The starting design was an 84-residue minibinder set against MazF, an endoribonuclease from Bacillaceae.

Target sequence: MTYKAKQGDIIYLDFNPQKGREQRERRPAIIVSNNFFNQLSNLALVCPISNVNSDFPLNVILDKHTKTKGSVLCQHLKSLDLFERNASFIERIPDHLMQEVLNIIHSEF

Starting binder sequence: GIYIAAFVVKSKKDLEKAIEEVFKHAKNGKILIFLVFPKTEKLLPVKLDPSDDIKKALEKIEKKLKENGLTLEQFLAQASSSSQ

The binder presented three strands to the target. The first made a backbone hydrogen bond from Ile4 to the target's Asn34 and lay against a target helix bearing Leu102, Asn103, Ile105 and His106. The second and third covered a largely hydrophobic surface running from the target's Phe109 across Leu77 and Leu45 to Leu43. Every structure and binding outcome described here was computed, not measured.

## Design 1

The first edits to the binder were Ile2Val + Phe7Ile. Ile2 had rested on the target's Leu102, Asn103 and His106, while Phe7 had no steady contact. Predicted affinity improved, and this became the running best.

The smaller Val2 kept the same partners, and binder residues Ile7 and Tyr3 reached the target's Phe37. Covering that aromatic ring may have helped, though neither edit was tested alone.

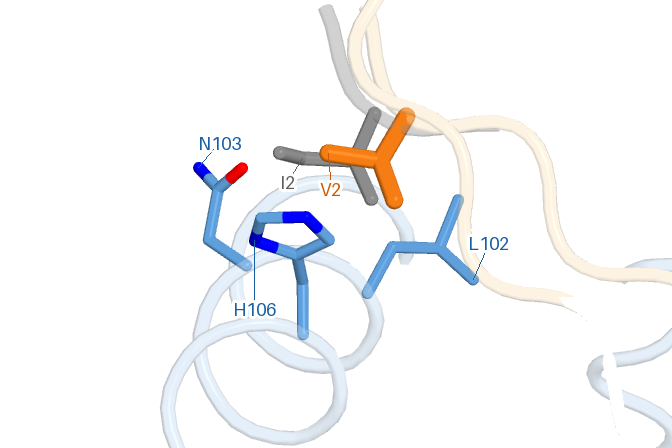
Ile2Val beside the target's Leu102, Asn103 and His106, with the old side chain gray, the new one orange and target residues blue. Dashes in these pictures mark polar contacts in a single prediction; only those that persist from model to model count as bonds in the text.

## Design 2

In Leu32Pro + Leu58Val + Glu73Trp, only Leu32 had steady target contacts: Ile105, His106 and Phe109. The binder was predicted to be far looser than the running best, and the edits were dropped.

Pro32 lost the target's Ile105, and the other two positions stayed off the interface. Proline lacks the backbone NH used in strand pairing, so it may also have disturbed the binder's sheet.

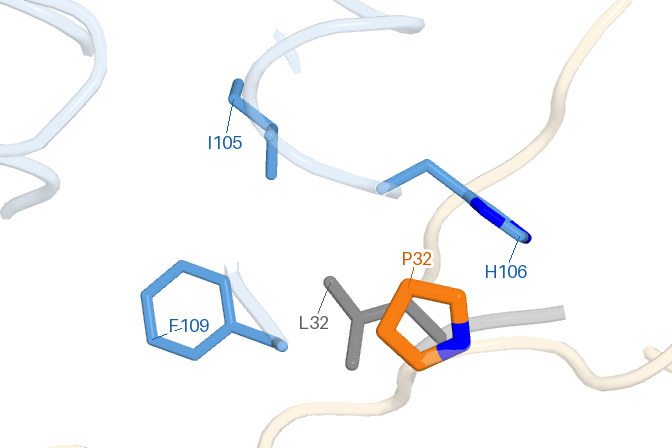
Leu32Pro with the target's Ile105, His106 and Phe109.

## Design 3

Val2Tyr + Lys30Tyr replaced two neighbors of the target's His106, with Val2 also touching Leu102 and Asn103. With these edits present, the modelled hold loosened, so neither was kept.

Both tyrosines retained the old contacts, and Tyr2 added a hydrogen bond to the target's Asn103. However, the binder's Lys47 lost its packing and hydrogen bond with His106. Two large rings may have crowded that histidine.

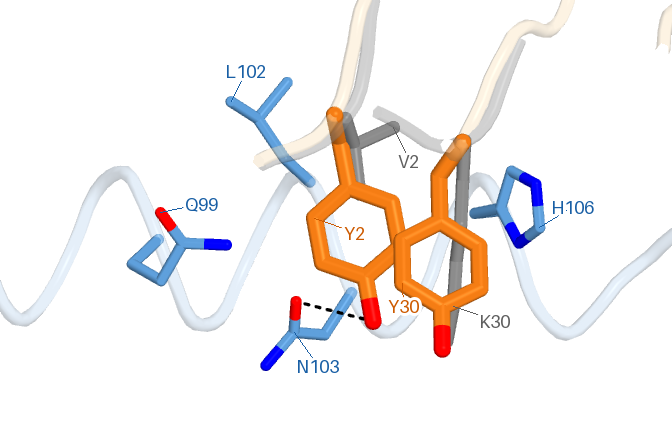
Val2Tyr + Lys30Tyr with the target's Gln99, Leu102, Asn103 and His106.

## Design 4

Leu32Arg + Glu41Leu changed the leucine on the target's Ile105, His106 and Phe109, and the glutamate that formed a salt bridge with its Arg85. The pair weakened predicted binding and was set aside.

Arg32 hydrogen-bonded to the target backbone at His106 and Phe109 but left Ile105. Leu41 traded the salt bridge for packing on the target's Leu43 and Ser79. The new contacts apparently did not repay placing a charge on a hydrophobic patch and removing a charge pair.

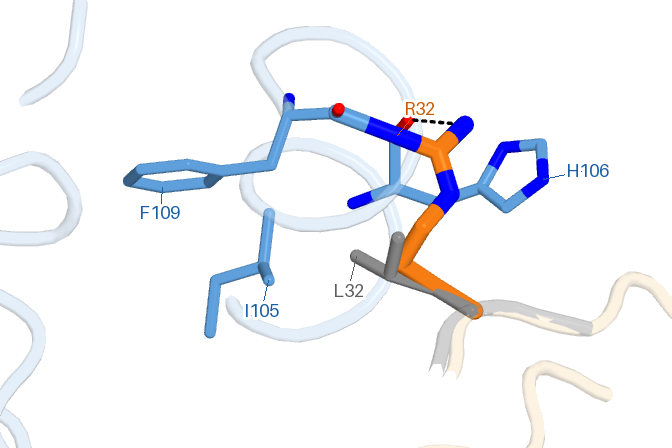
Leu32Arg with the target's Ile105, His106 and Phe109.

## Design 5

Next came Ala6Gly + Val8Ala + Ile33Val + Leu70Ile. Ala6 had touched the target's Leu45, Val8 had grazed its Leu43, and the others had no steady contact. Carrying these edits, the binder was predicted to bind better, and it became the running best.

Gly6 made a backbone hydrogen bond to the target's Asn34, on which the binder's Ala5 now packed. The binder's Phe34 reached Ile105, and Val36 took over packing on Phe37 from the first strand. Smaller side chains may have let that strand settle closer, but the four edits cannot be credited separately.

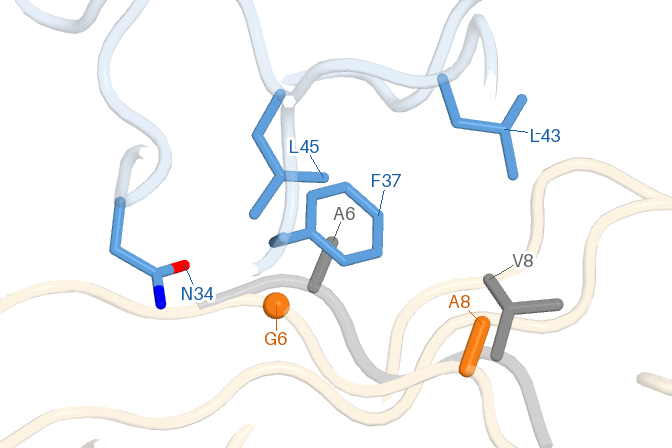
Ala6Gly + Val8Ala with the target's Asn34, Phe37, Leu43 and Leu45.

## Design 6

Val2Gln + Ala8Met altered the valine on the target's Leu102, Asn103 and His106, and an alanine that brushed its Phe37. Computed affinity was about maintained, and the running best stood.

Gln2 kept those partners and hydrogen-bonded to His106, while Met8 reached the target's Leu43. The binder's Tyr3 and Lys47 lost their hydrogen bonds to Asn34 and His106 respectively, so gains and losses may have cancelled.

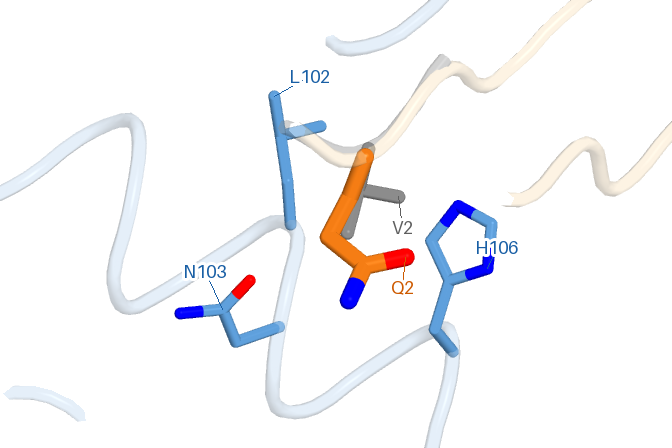
Val2Gln with the target's Leu102, Asn103 and His106.

## Design 7

In Ala5Ser + Val36Phe, the alanine had lain against the target's Asn34 and the valine against its Phe37. The prediction was a much looser binder, and both edits were discarded.

Ser5 hydrogen-bonded to Asn34, and Phe36 contacted the target's Leu43 and Ser79 instead of Phe37. The binder lost Gly6's hydrogen bond, Pro38's packing on Leu43 and Glu41's salt bridge. The bulky ring plausibly pushed its neighbors away.

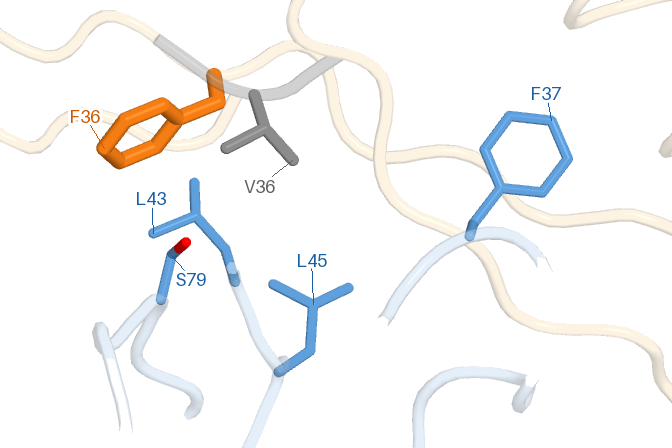
Val36Phe with the target's Phe37, Leu43, Leu45 and Ser79.

## Design 8

Val2Ile + Ile4Glu changed two residues that shared the target's Leu102. Val2 also touched Asn103 and His106, and Ile4 touched Ile105 while pairing with Asn34. With both edits, the hold was expected to loosen greatly, and they were not retained.

Glu4 kept a backbone bond to the target's Asn34 but lost Ile105, Ile2 lost Leu102, and the binder's Ala5 and Gly6 left Asn34. A carboxylate among hydrophobic side chains is costly to strip of water, making Glu4 the likelier cause.

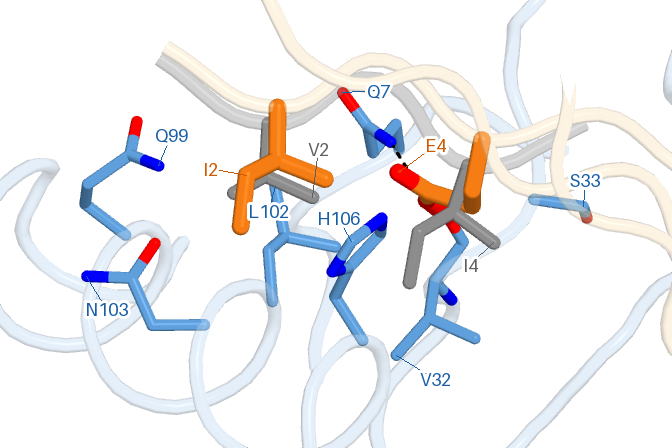
Val2Ile + Ile4Glu with the target's Gln7, Val32, Ser33, Gln99, Leu102, Asn103 and His106.

## Design 9

The edits were Ala18His + Phe34Met + Val36Ile. On the target, Ala18 had grazed Phe36, Val36 had touched Phe37, and Phe34 had spanned Leu45, Leu77, Ile105 and Phe109. Together they weakened modelled binding, leaving the running best unchanged.

Met34 kept only Leu45 and Leu77, Ile36 added the target's Leu45 and Ser79, and His18 barely reached its Leu40. The binder's Ala5 and Gly6 again left Asn34, which may have mattered, but no single edit could be blamed.

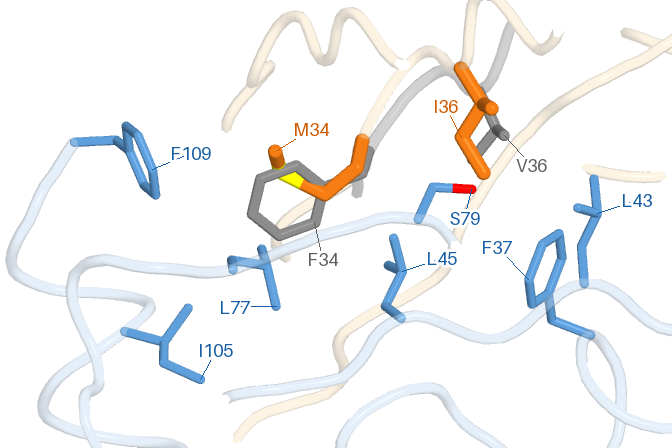
Phe34Met + Val36Ile with the target's Phe37, Leu43, Leu45, Leu77, Ser79, Ile105 and Phe109.

## Design 10

Val2Leu + Ala5Tyr + Gly6Ile all fell in the first strand, where Val2 met the target's Leu102, Asn103 and His106, and the other two met its Asn34. Carrying them, the binder was predicted to bind worse, and they were dropped.

Tyr5 reached the target's Phe37, and Ile6 packed on its Ser33, Asn38, Ala44 and Leu45 while still bonding to Asn34. Yet the binder shifted, taking Tyr3 off Asn34 and Lys30 off His106. The added bulk seemingly fitted only in a less favorable position.

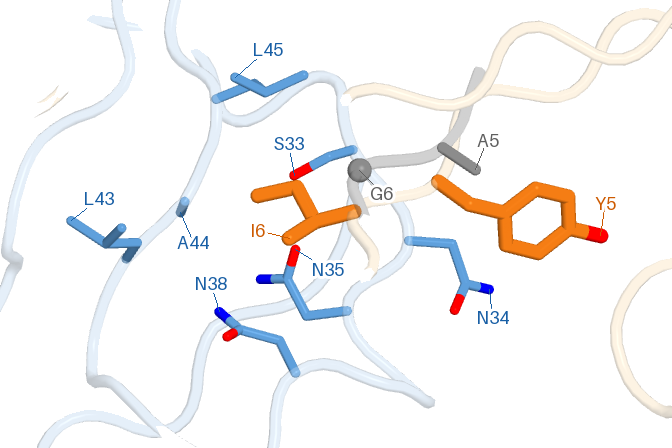
Ala5Tyr + Gly6Ile with the target's Ser33, Asn34, Asn35, Asn38, Leu43, Ala44 and Leu45.

## Design 11

In Val2Leu + Ala18Val + Leu32Met, Val2 had touched the target's Leu102, Asn103 and His106, Ala18 had skimmed its Phe36, and Leu32 had covered Ile105, His106 and Phe109. Predicted affinity worsened sharply, so the running best remained.

Leu2 lost Asn103, Met32 lost Ile105, Val18 made no steady contact, and Gly6's hydrogen bond disappeared. All three edits were hydrophobic, suggesting that shape mattered as well as chemistry.

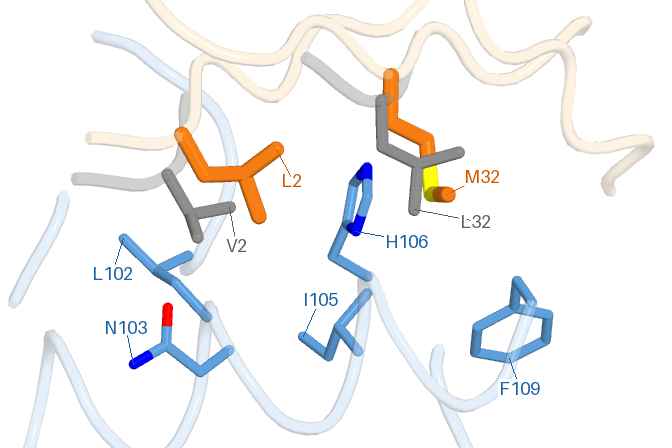
Val2Leu + Leu32Met with the target's Leu102, Asn103, Ile105, His106 and Phe109.

## Design 12

Ile7Gln + Leu48Tyr replaced a residue that by now only grazed the target's Phe37 and one with no steady contact. The binder was computed to be far looser, and neither edit went forward.

The contacts were essentially unchanged and did not explain this. The edits may have disturbed the binder's own packing.

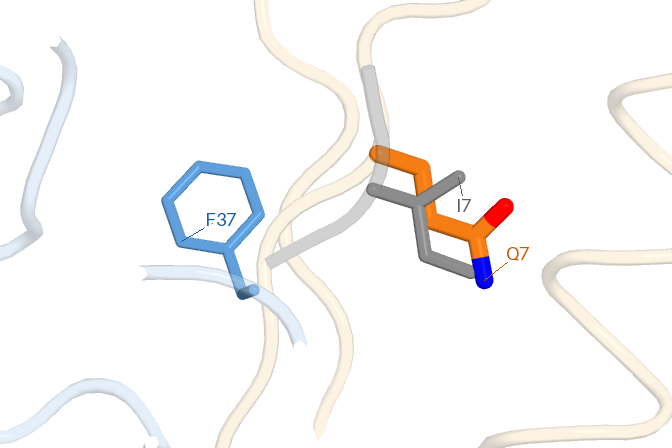
Ile7Gln with the target's Phe37.

## Design 13

In Ile31Thr + Leu32Val, Ile31 had lightly touched the target's His106, while Leu32 lay on Ile105, His106 and Phe109. With this pair present, the predicted hold loosened greatly, and it was discarded.

Thr31 still brushed His106, but Val32 lost both Ile105 and Phe109. Valine was probably too short to reach them, although a polar residue at position 31 could also have unsettled the strand.

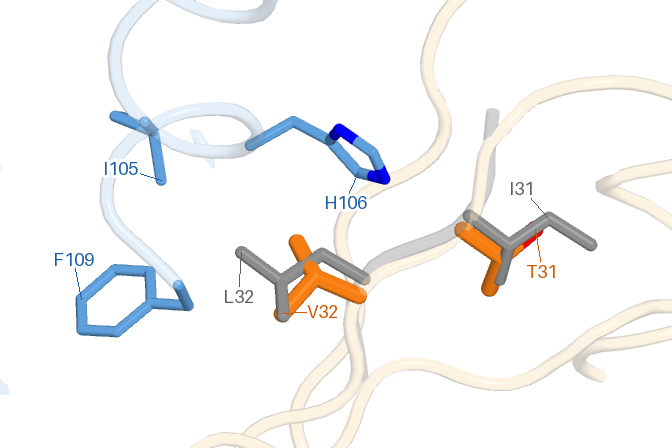
Ile31Thr + Leu32Val with the target's Ile105, His106 and Phe109.

## Design 14

Phe34Tyr + Glu41Gln + Pro45Lys changed the ring on the target's Leu45, Leu77, Ile105 and Phe109, the partner of its Arg85, and a proline on Phe109. The set greatly weakened predicted binding and was not kept.

Tyr34 retained only Leu45 and Leu77, and neutral Gln41 could not form the salt bridge. Lys45 left Phe109 and hydrogen-bonded to the target backbone at Ile105 and Glu108, while the binder's Ala5 and Gly6 left Asn34. Bringing polar groups onto the hydrophobic surface likely contributed.

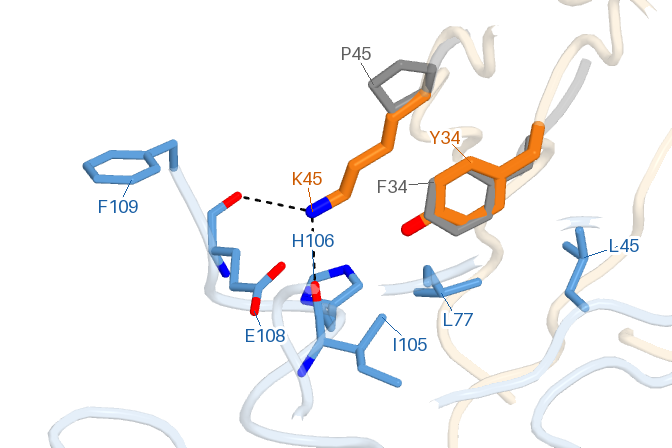
Phe34Tyr + Pro45Lys with the target's Leu45, Leu77, Ile105, His106, Glu108 and Phe109.

## Design 15

The edits were Tyr3Phe + Ala8Pro + Leu43Phe + Pro45Gln. On the target, Tyr3 had hydrogen-bonded to Asn34, Ala8 had brushed Phe37, Leu43 had covered Leu45, Leu77, Lys78 and Ser79, and Pro45 had touched Phe109. Carrying all four, the binder was predicted to bind far worse, and the running best stood.

Phe3 lost the hydrogen bond, Pro8 packed on Phe37 and Gln45 stayed on Phe109. Phe43 kept only Leu77 and Lys78, suggesting that a flat ring fitted less well than leucine, though the cause was not isolated.

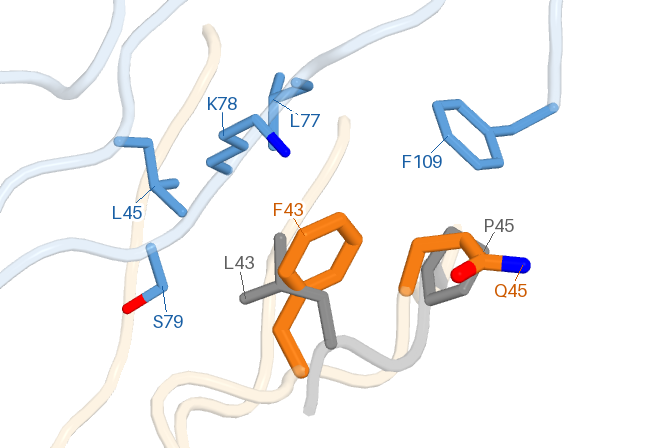
Leu43Phe + Pro45Gln with the target's Leu45, Leu77, Lys78, Ser79 and Phe109.

## Design 16

In His25Asn + Phe34Met + Ser80Leu, only Phe34 had steady target contacts: Leu45, Leu77, Ile105 and Phe109. Predicted affinity improved, and this became the running best.

Met34 touched only Leu45 and Leu77, and Asn25 and Leu80 stayed off the interface. The binder's Glu21 replaced Tyr3 as a hydrogen-bond partner of the target's Asn34. Phe34Met had also appeared in the poorer design 9, but here Ala5 and Gly6 stayed on Asn34. Methionine thus seemed tolerated, and the contacts did not clearly explain the gain.

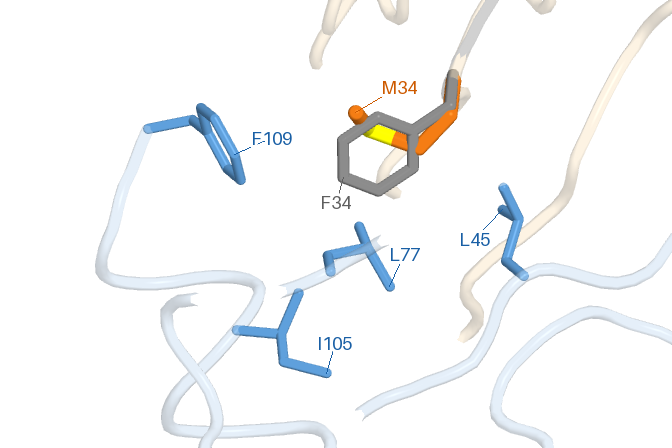
Phe34Met with the target's Leu45, Leu77, Ile105 and Phe109.

## What the predictions favored

Design 16 was the best overall, with a confidently modelled interface and far better predicted binding than the start. It combined the edits of designs 1, 5 and 16.

Final binder sequence: GVYIAGIAVKSKKDLEKAIEEVFKNAKNGKILVMLVFPKTEKLLPVKLDPSDDIKKALEKIEKKLKENGITLEQFLAQALSSSQ

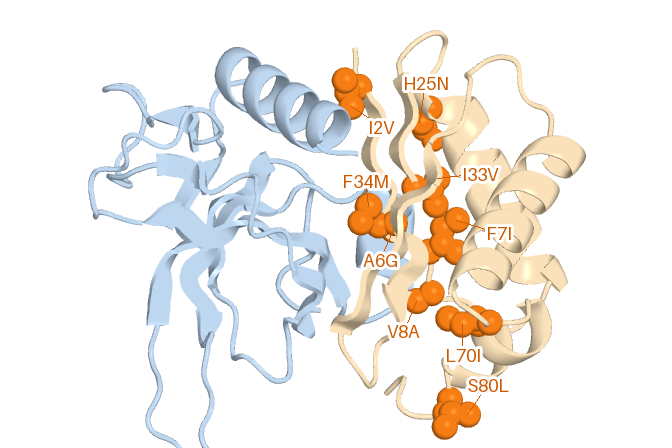
The whole final complex, with the target pale blue, the binder pale orange and side chains that differ from the start as orange spheres.

The predictions favored a first strand held against the target's Asn34 by backbone hydrogen bonds from binder positions 4 and 6, with small residues at 5 and 6. They favored hydrophobic Ile4 on the target's Leu102 and Ile105, and compact Val2 beside it, although glutamine appeared tolerated there.

On the second strand, Leu32 covered the target's Ile105, His106 and Phe109. Every replacement lost Ile105 and fared worse, though always alongside other edits. The target's Leu45 and Leu77 suited phenylalanine or methionine at binder position 34 and leucine at 43, while Val36 covered its Phe37. The binder's Pro45 and Lys47 closed over Phe109, with Lys47 also bonding to the His106 backbone.

The predictions argued against charge at binder positions 4 and 32, proline at 32, and large side chains at 6 and 36. They gave no reward for extra hydrogen bonds that came at the expense of close hydrophobic packing.